Q: The target is a TF-B3 domain-containing protein from Brassiceae: MIIGALYPIDIVEPIHPAMIITKQLTNTDYVQNMVLPREQIESVLAVMDGVTDEGLRNGKEVDVYDATEEDEYKVTIKRFNDDTKYVFGKGWSTMKYSLDLEEGQELKLYWHRGYKRFIVLNFQYTLLMI

The starting minibinder is: MKIIIIDEDGNRYEAYVDYDELVEEARKNGLAFLELKLAGYTVKDPIEANEESLKNEKLLRPAVLEGIILAALMVASKMKKKTTIILKN

In silico complex, binder last:
């Protein structure tokens, strides 16, 4: 839906909060561990508590909340030592199947600083600030 | 600040959030609490300010705005419809 058709709009810019991870799931993400886009996950990690290099190598557990179905999951964020590659490791398979995700689907996650968890934004929306 | 949600059927829902009051609450307490009632849903959204934000309003105001945006997105996610969310300041 084009927002301009509903409202008189002089200047319309989509708001892109820095705390959103957006990923179109590849076959590898679906059958193995989901690869997190480096710049997006590093921006989120910069505002998380308790992030250490050792913790990321071993796997940092985070909560993920699906506001739509009111379900909660636990997944780990893991970084490879000689790379800046990040994945969802442990817990990804459970979450993937519970959310009924499919290869090629776009998954959006927002880091909620107050509740200290990701919120799943797995629905279609347009966000504007005017 | 007005928060407007328009669903794919053309229904329009509105709520008001006092953005400046939330910023002041976060400044004073390190934490502001938003209870957003919109489109028949209620979302509780604790907005936490870090030490750097507390020292610099140029950082605090965007952090509070992100919290308001997330509350609106959480309401929209519950509607299970394609939505347009508009924040009007």

All structures and effects on binding here are computed estimates, untested by experiment.

In the first trial, is T83W/I86V a stronger binder than the start?

A: No, it is predicted to be far weaker. Binder T83 originally pairs its backbone with target Q124 and T126, while binder I86 rests on target Y7 and I130. The variant cannot be placed reliably. Bulky tryptophan may disrupt the strand pairing, but neither swap is isolated.

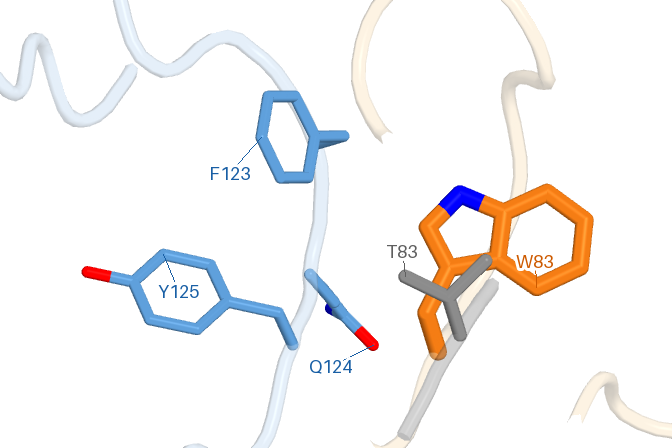
T83W near target F123, Q124 and Y125, with the old side chain gray, the new one orange and target residues blue. Throughout, dashed lines are the polar contacts of just the one model drawn; some don't hold up in repeat predictions, and the text doesn't count them.

Q: Is E48P/S53E a gain, a loss or neutral for binding?

A: A large predicted gain. Binder E48 only grazes the target's loop, whereas proline nestles against its R113 and G114. Binder position 53, previously without a lasting contact, now forms a salt bridge with target R113. Either could help, and both swaps carry forward.

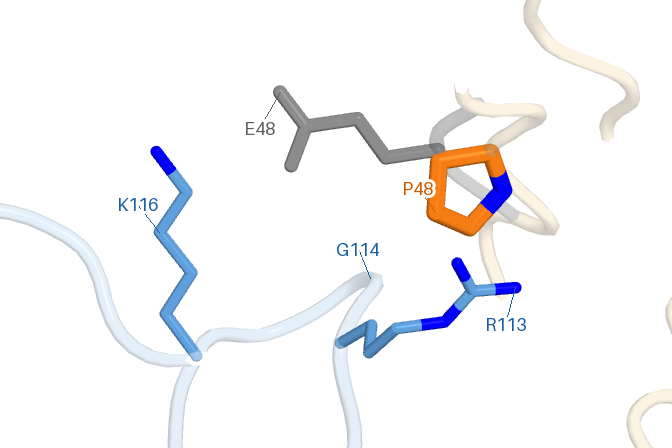
E48P beside target R113, G114 and K116.

Q: Would S77D/K78N lose grip compared with the best design so far?

A: Yes, its modeled grip loosens greatly. Binder position 77 trades hydrogen bonds with target T68 for one to the target's N122 backbone, and position 78 loses its salt bridge with target E70. A more negative helix probably suits this acidic stretch poorly.

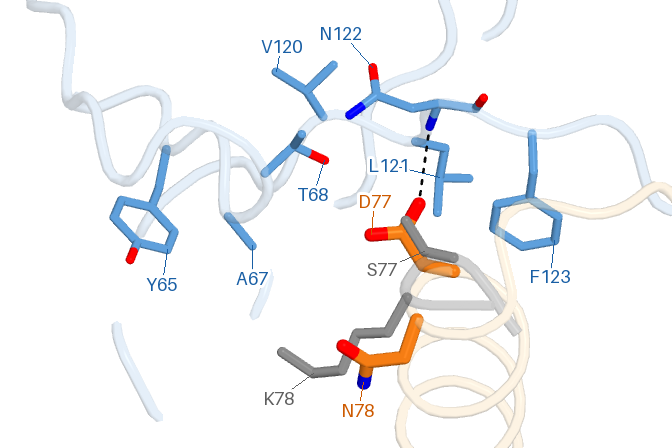
S77D/K78N among target residues including A67, T68, N122 and F123.

Q: Is M74L/K82H predicted to strengthen or weaken binding?

A: To weaken it. Binder M74 packs against target A67, which the shorter leucine hardly reaches. Binder H82 adds a hydrogen bond to target T126, but binder S77 loses hydrogen bonds to target T68, and binder I85 leaves target Y125. These losses may outweigh the addition.

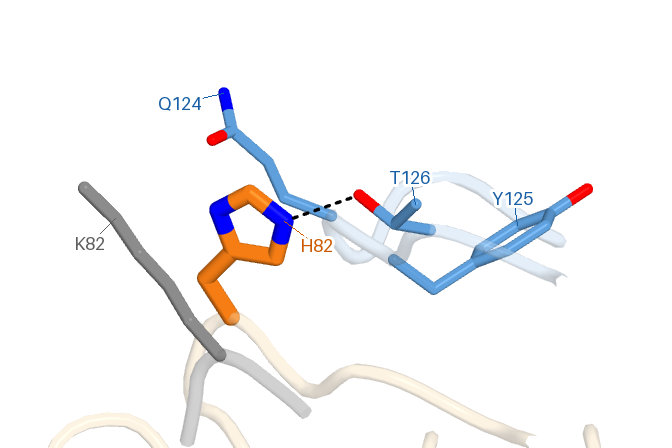
K82H beside target Q124, Y125 and T126.

Q: Does D45W/K82A bind more strongly than the best design so far?

A: No, it is predicted to be weaker. Tryptophan at binder position 45 spreads across target Y65, H112, Y115 and I119 but gives up a hydrogen bond to Y115. Binder A82 scarcely reaches target Q124, whose backbone pairing with binder T83 disappears. The extra packing apparently fails to compensate.

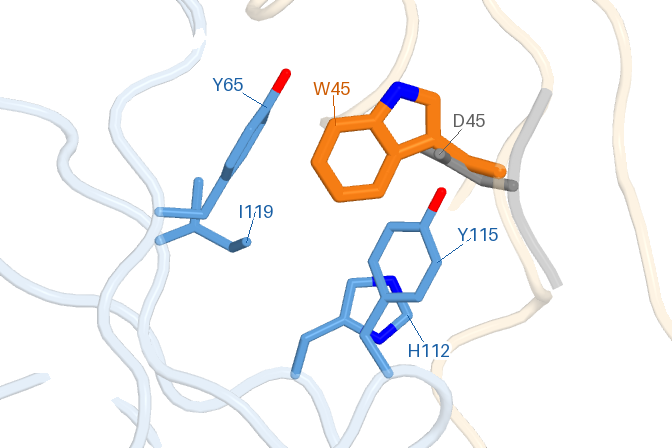
D45W among target Y65, H112, Y115 and I119.

Q: How would you label I69S/S77A: gain, loss or neutral?

A: A predicted gain, so both swaps stay. Binder S69 keeps target P14 but releases I15, which binder L73 now touches. Binder A77 sheds serine's side-chain hydrogen bonds while keeping its backbone bond to target T68 and packing on target A67 and F123. Smaller side chains may seat the helix better, though their separate effects are unknown.

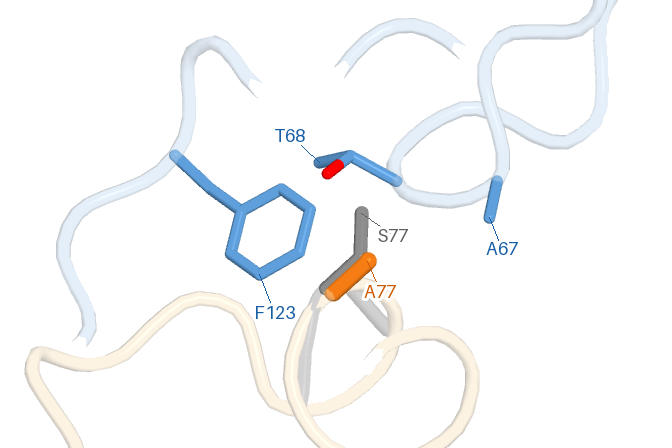
S77A beside target A67, T68 and F123.

Q: Would adding L70I loosen the grip?

A: No, the grip is expected to tighten, and the swap is kept. This binder helix position still packs on target I15 and Y110 but no longer on H112. Isoleucine branches nearer the backbone and may fit better, but the contacts alone do not explain the gain.

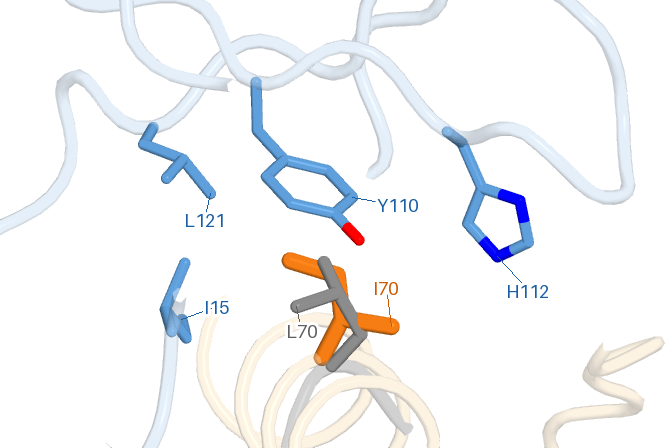
L70I among target I15, Y110, H112 and L121.

Q: Does T84L/I85F strengthen or weaken predicted binding?

A: It weakens it sharply. Binder T84 only brushes the target, but I85 packs on target Y125 and L127 and pairs with the backbone of T126 and L128. No reliable bound arrangement emerges after the swaps. Phenylalanine may be too large here, although the leucine could contribute.

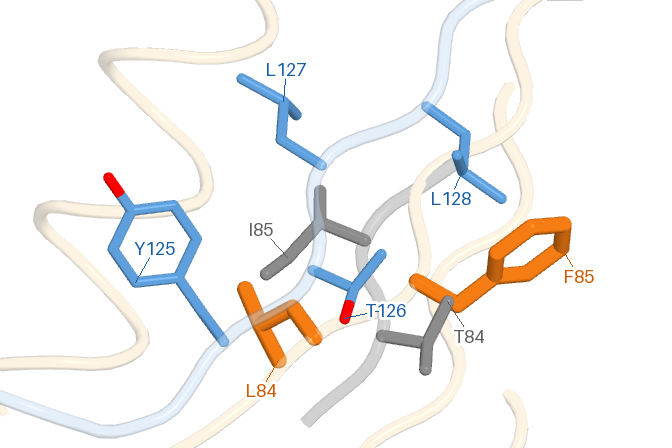
T84L/I85F laid onto the earlier design's pose, beside target Y125, T126, L127 and L128.

Q: Is N89I a stronger binder than the best design so far?

A: No, it is predicted to be equivalent and is not kept. The binder's end residue gains packing on target M129 and retains its backbone hydrogen bond with target I130, which needs no particular side chain.

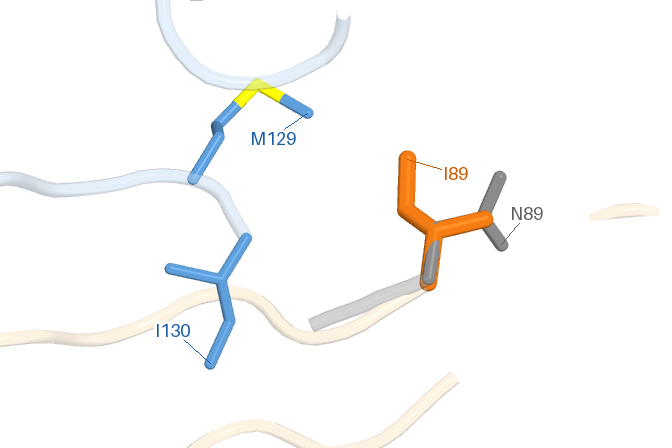
N89I beside target M129 and I130.

Q: Does Y16D/P62A count as a gain, a loss or neutral?

A: Neutral in the predictions, so neither swap carries forward. Neither binder position, one in a strand and one in a helix, holds a steady target contact before or after, which probably explains the tolerance.

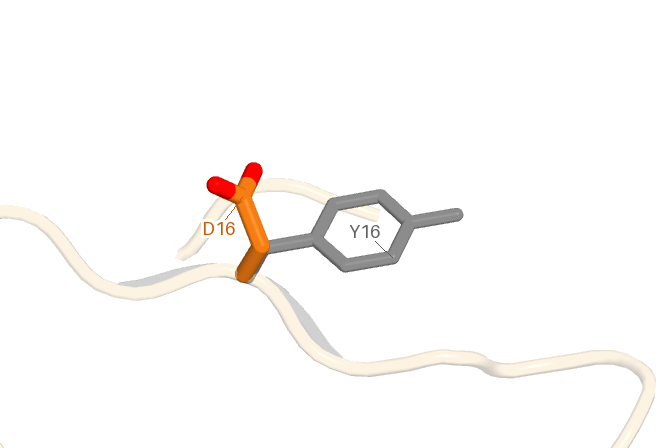
Y16D, with no target residue close enough to draw.

Q: If L73K were made, would it lose grip?

A: No, its modeled grip stays about the same, and leucine remains. Lysine in the binder's helix preserves packing on target F123 and Y125, touches target I15 and forms a salt bridge with target E13. The cost of partly burying a charge may cancel those additions.

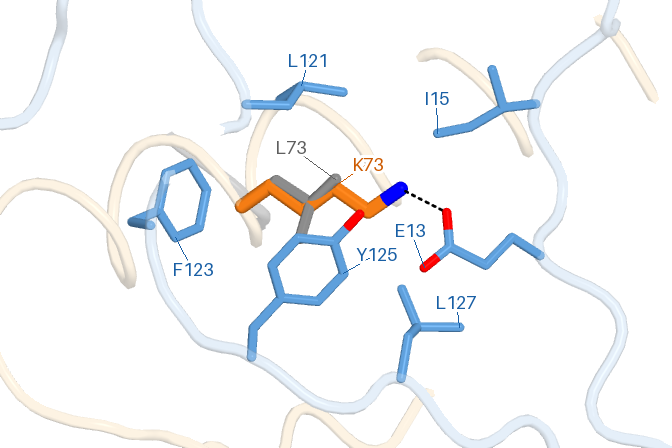
L73K among target residues including E13, I15, F123 and Y125.

Q: Is A77D/N89F expected to strengthen or weaken binding?

A: To weaken it. Binder D77 adds hydrogen bonds to target T68 but brings its negative charge close to target D66. Binder F89 packs on target M129, as isoleucine does in the neutral N89I trial, so the aspartate is the likelier cause.

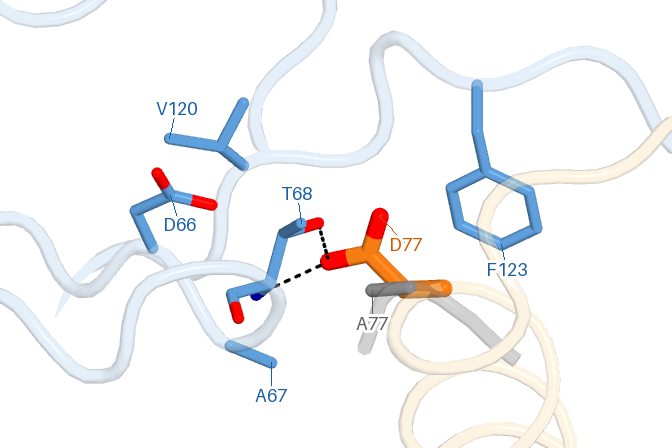
A77D near target D66, A67, T68, V120 and F123.

Q: Is E66R/L73F stronger than the best design so far?

A: No, it is predicted to be far weaker. Binder E66 hydrogen-bonds to target Y110 and the H16 backbone, and arginine loses both bonds. Binder F73 reaches more hydrophobic residues, including target L127, while binder I85 loses target Y125. Losing an acceptor and crowding the strand could both matter.

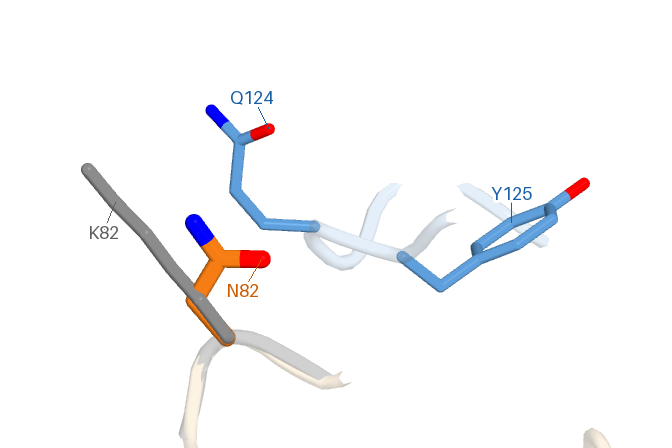
K82N beside target Q124 and Y125.

Q: Is I85A a gain, a loss or neutral?

A: Before that, one trial belongs between A77D/N89F and E66R/L73F: K82N, which is neutral for predicted binding and is not kept. Asparagine in the binder's loop packs on target Q124 just as lysine does, suggesting that the positive charge there is dispensable. E66R/L73F is therefore compared with an unchanged best design so far.

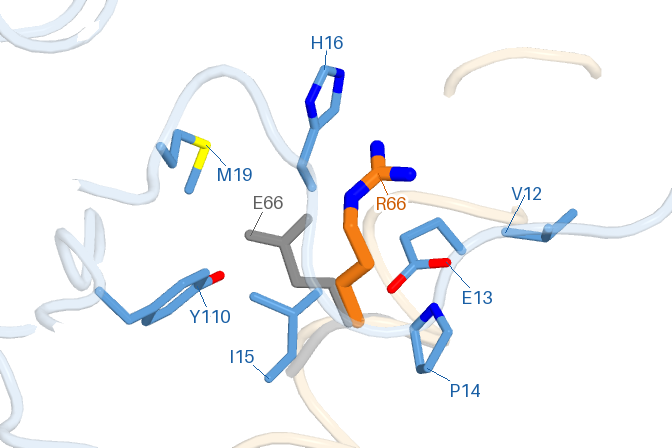
E66R among target residues including P14, I15, H16 and Y110.

Q: Would I85A, then, lose grip on the target?

A: Yes, its predicted grip loosens greatly. Binder position 85 loses both its packing on target Y125 and L127 and its backbone pairing. The binder shifts, and its K2 and I4 pair with target I130 and L128 instead. Isoleucine's hydrophobic bulk appears to hold the original strand in place.

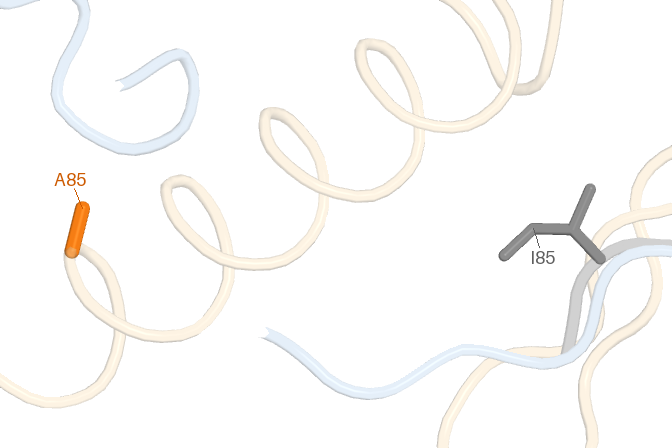
I85A with the old binder laid onto the new pose and no target residue close enough to draw.

Q: Is N89D predicted to strengthen or weaken binding?

A: Neither; predicted binding stays about the same, and asparagine remains. Binder D89 keeps the backbone hydrogen bond with target I130, again suggesting that this side chain matters little.

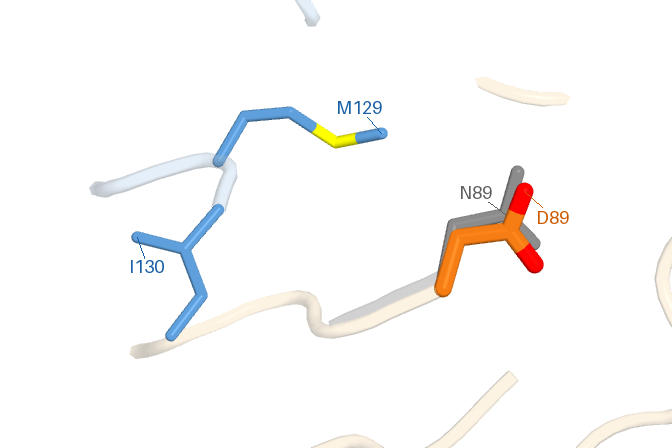
N89D beside target M129 and I130.

Q: Which design is best overall?

A: The one carrying E48P/S53E/I69S/L70I/S77A, predicted to bind far better than the start: MKIIIIDEDGNRYEAYVDYDELVEEARKNGLAFLELKLAGYTVKDPIPANEEELKNEKLLRPAVLEGISIAALMVAAKMKKKTTIILKN

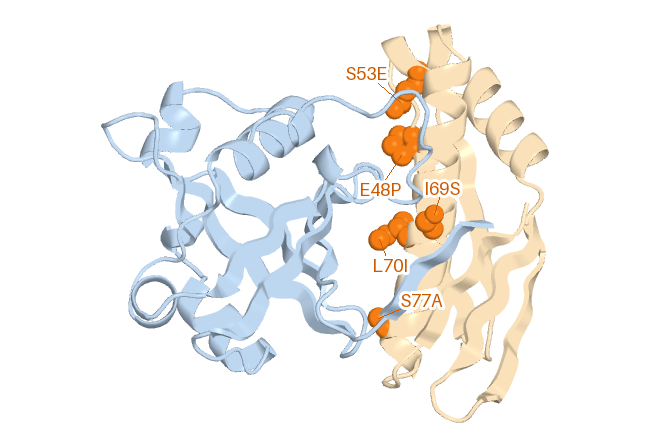
The whole final complex, with the target pale blue, the binder pale orange and side chains that differ from the start as orange spheres.

Q: What does this target want from a binder?

A: The predictions favor a binder strand, around positions 83 to 89, paired with the target's backbone from Q124 to I130. Binder I85 anchors it with a medium-sized hydrophobic side chain against target Y125 and L127, while position 89 is tolerant.

Along the binder's helix, they favor a hydrogen-bond acceptor at 66 for target H16 and Y110, isoleucine at 70 for target I15 and Y110, and small residues at 69 and 77 together. Leucine or lysine at 73 covers target F123 and Y125, methionine at 74 reaches target A67, and lysines at 78 and 80 meet target E70 and E69. Binder P48 and E53 are favored as a pair around target R113.

They disfavor shrinking binder I85. With less certainty, because these swaps come in pairs, they also argue against aromatic bulk at binder positions 83 or 85, aspartate at 77 and reversing the charge at 66.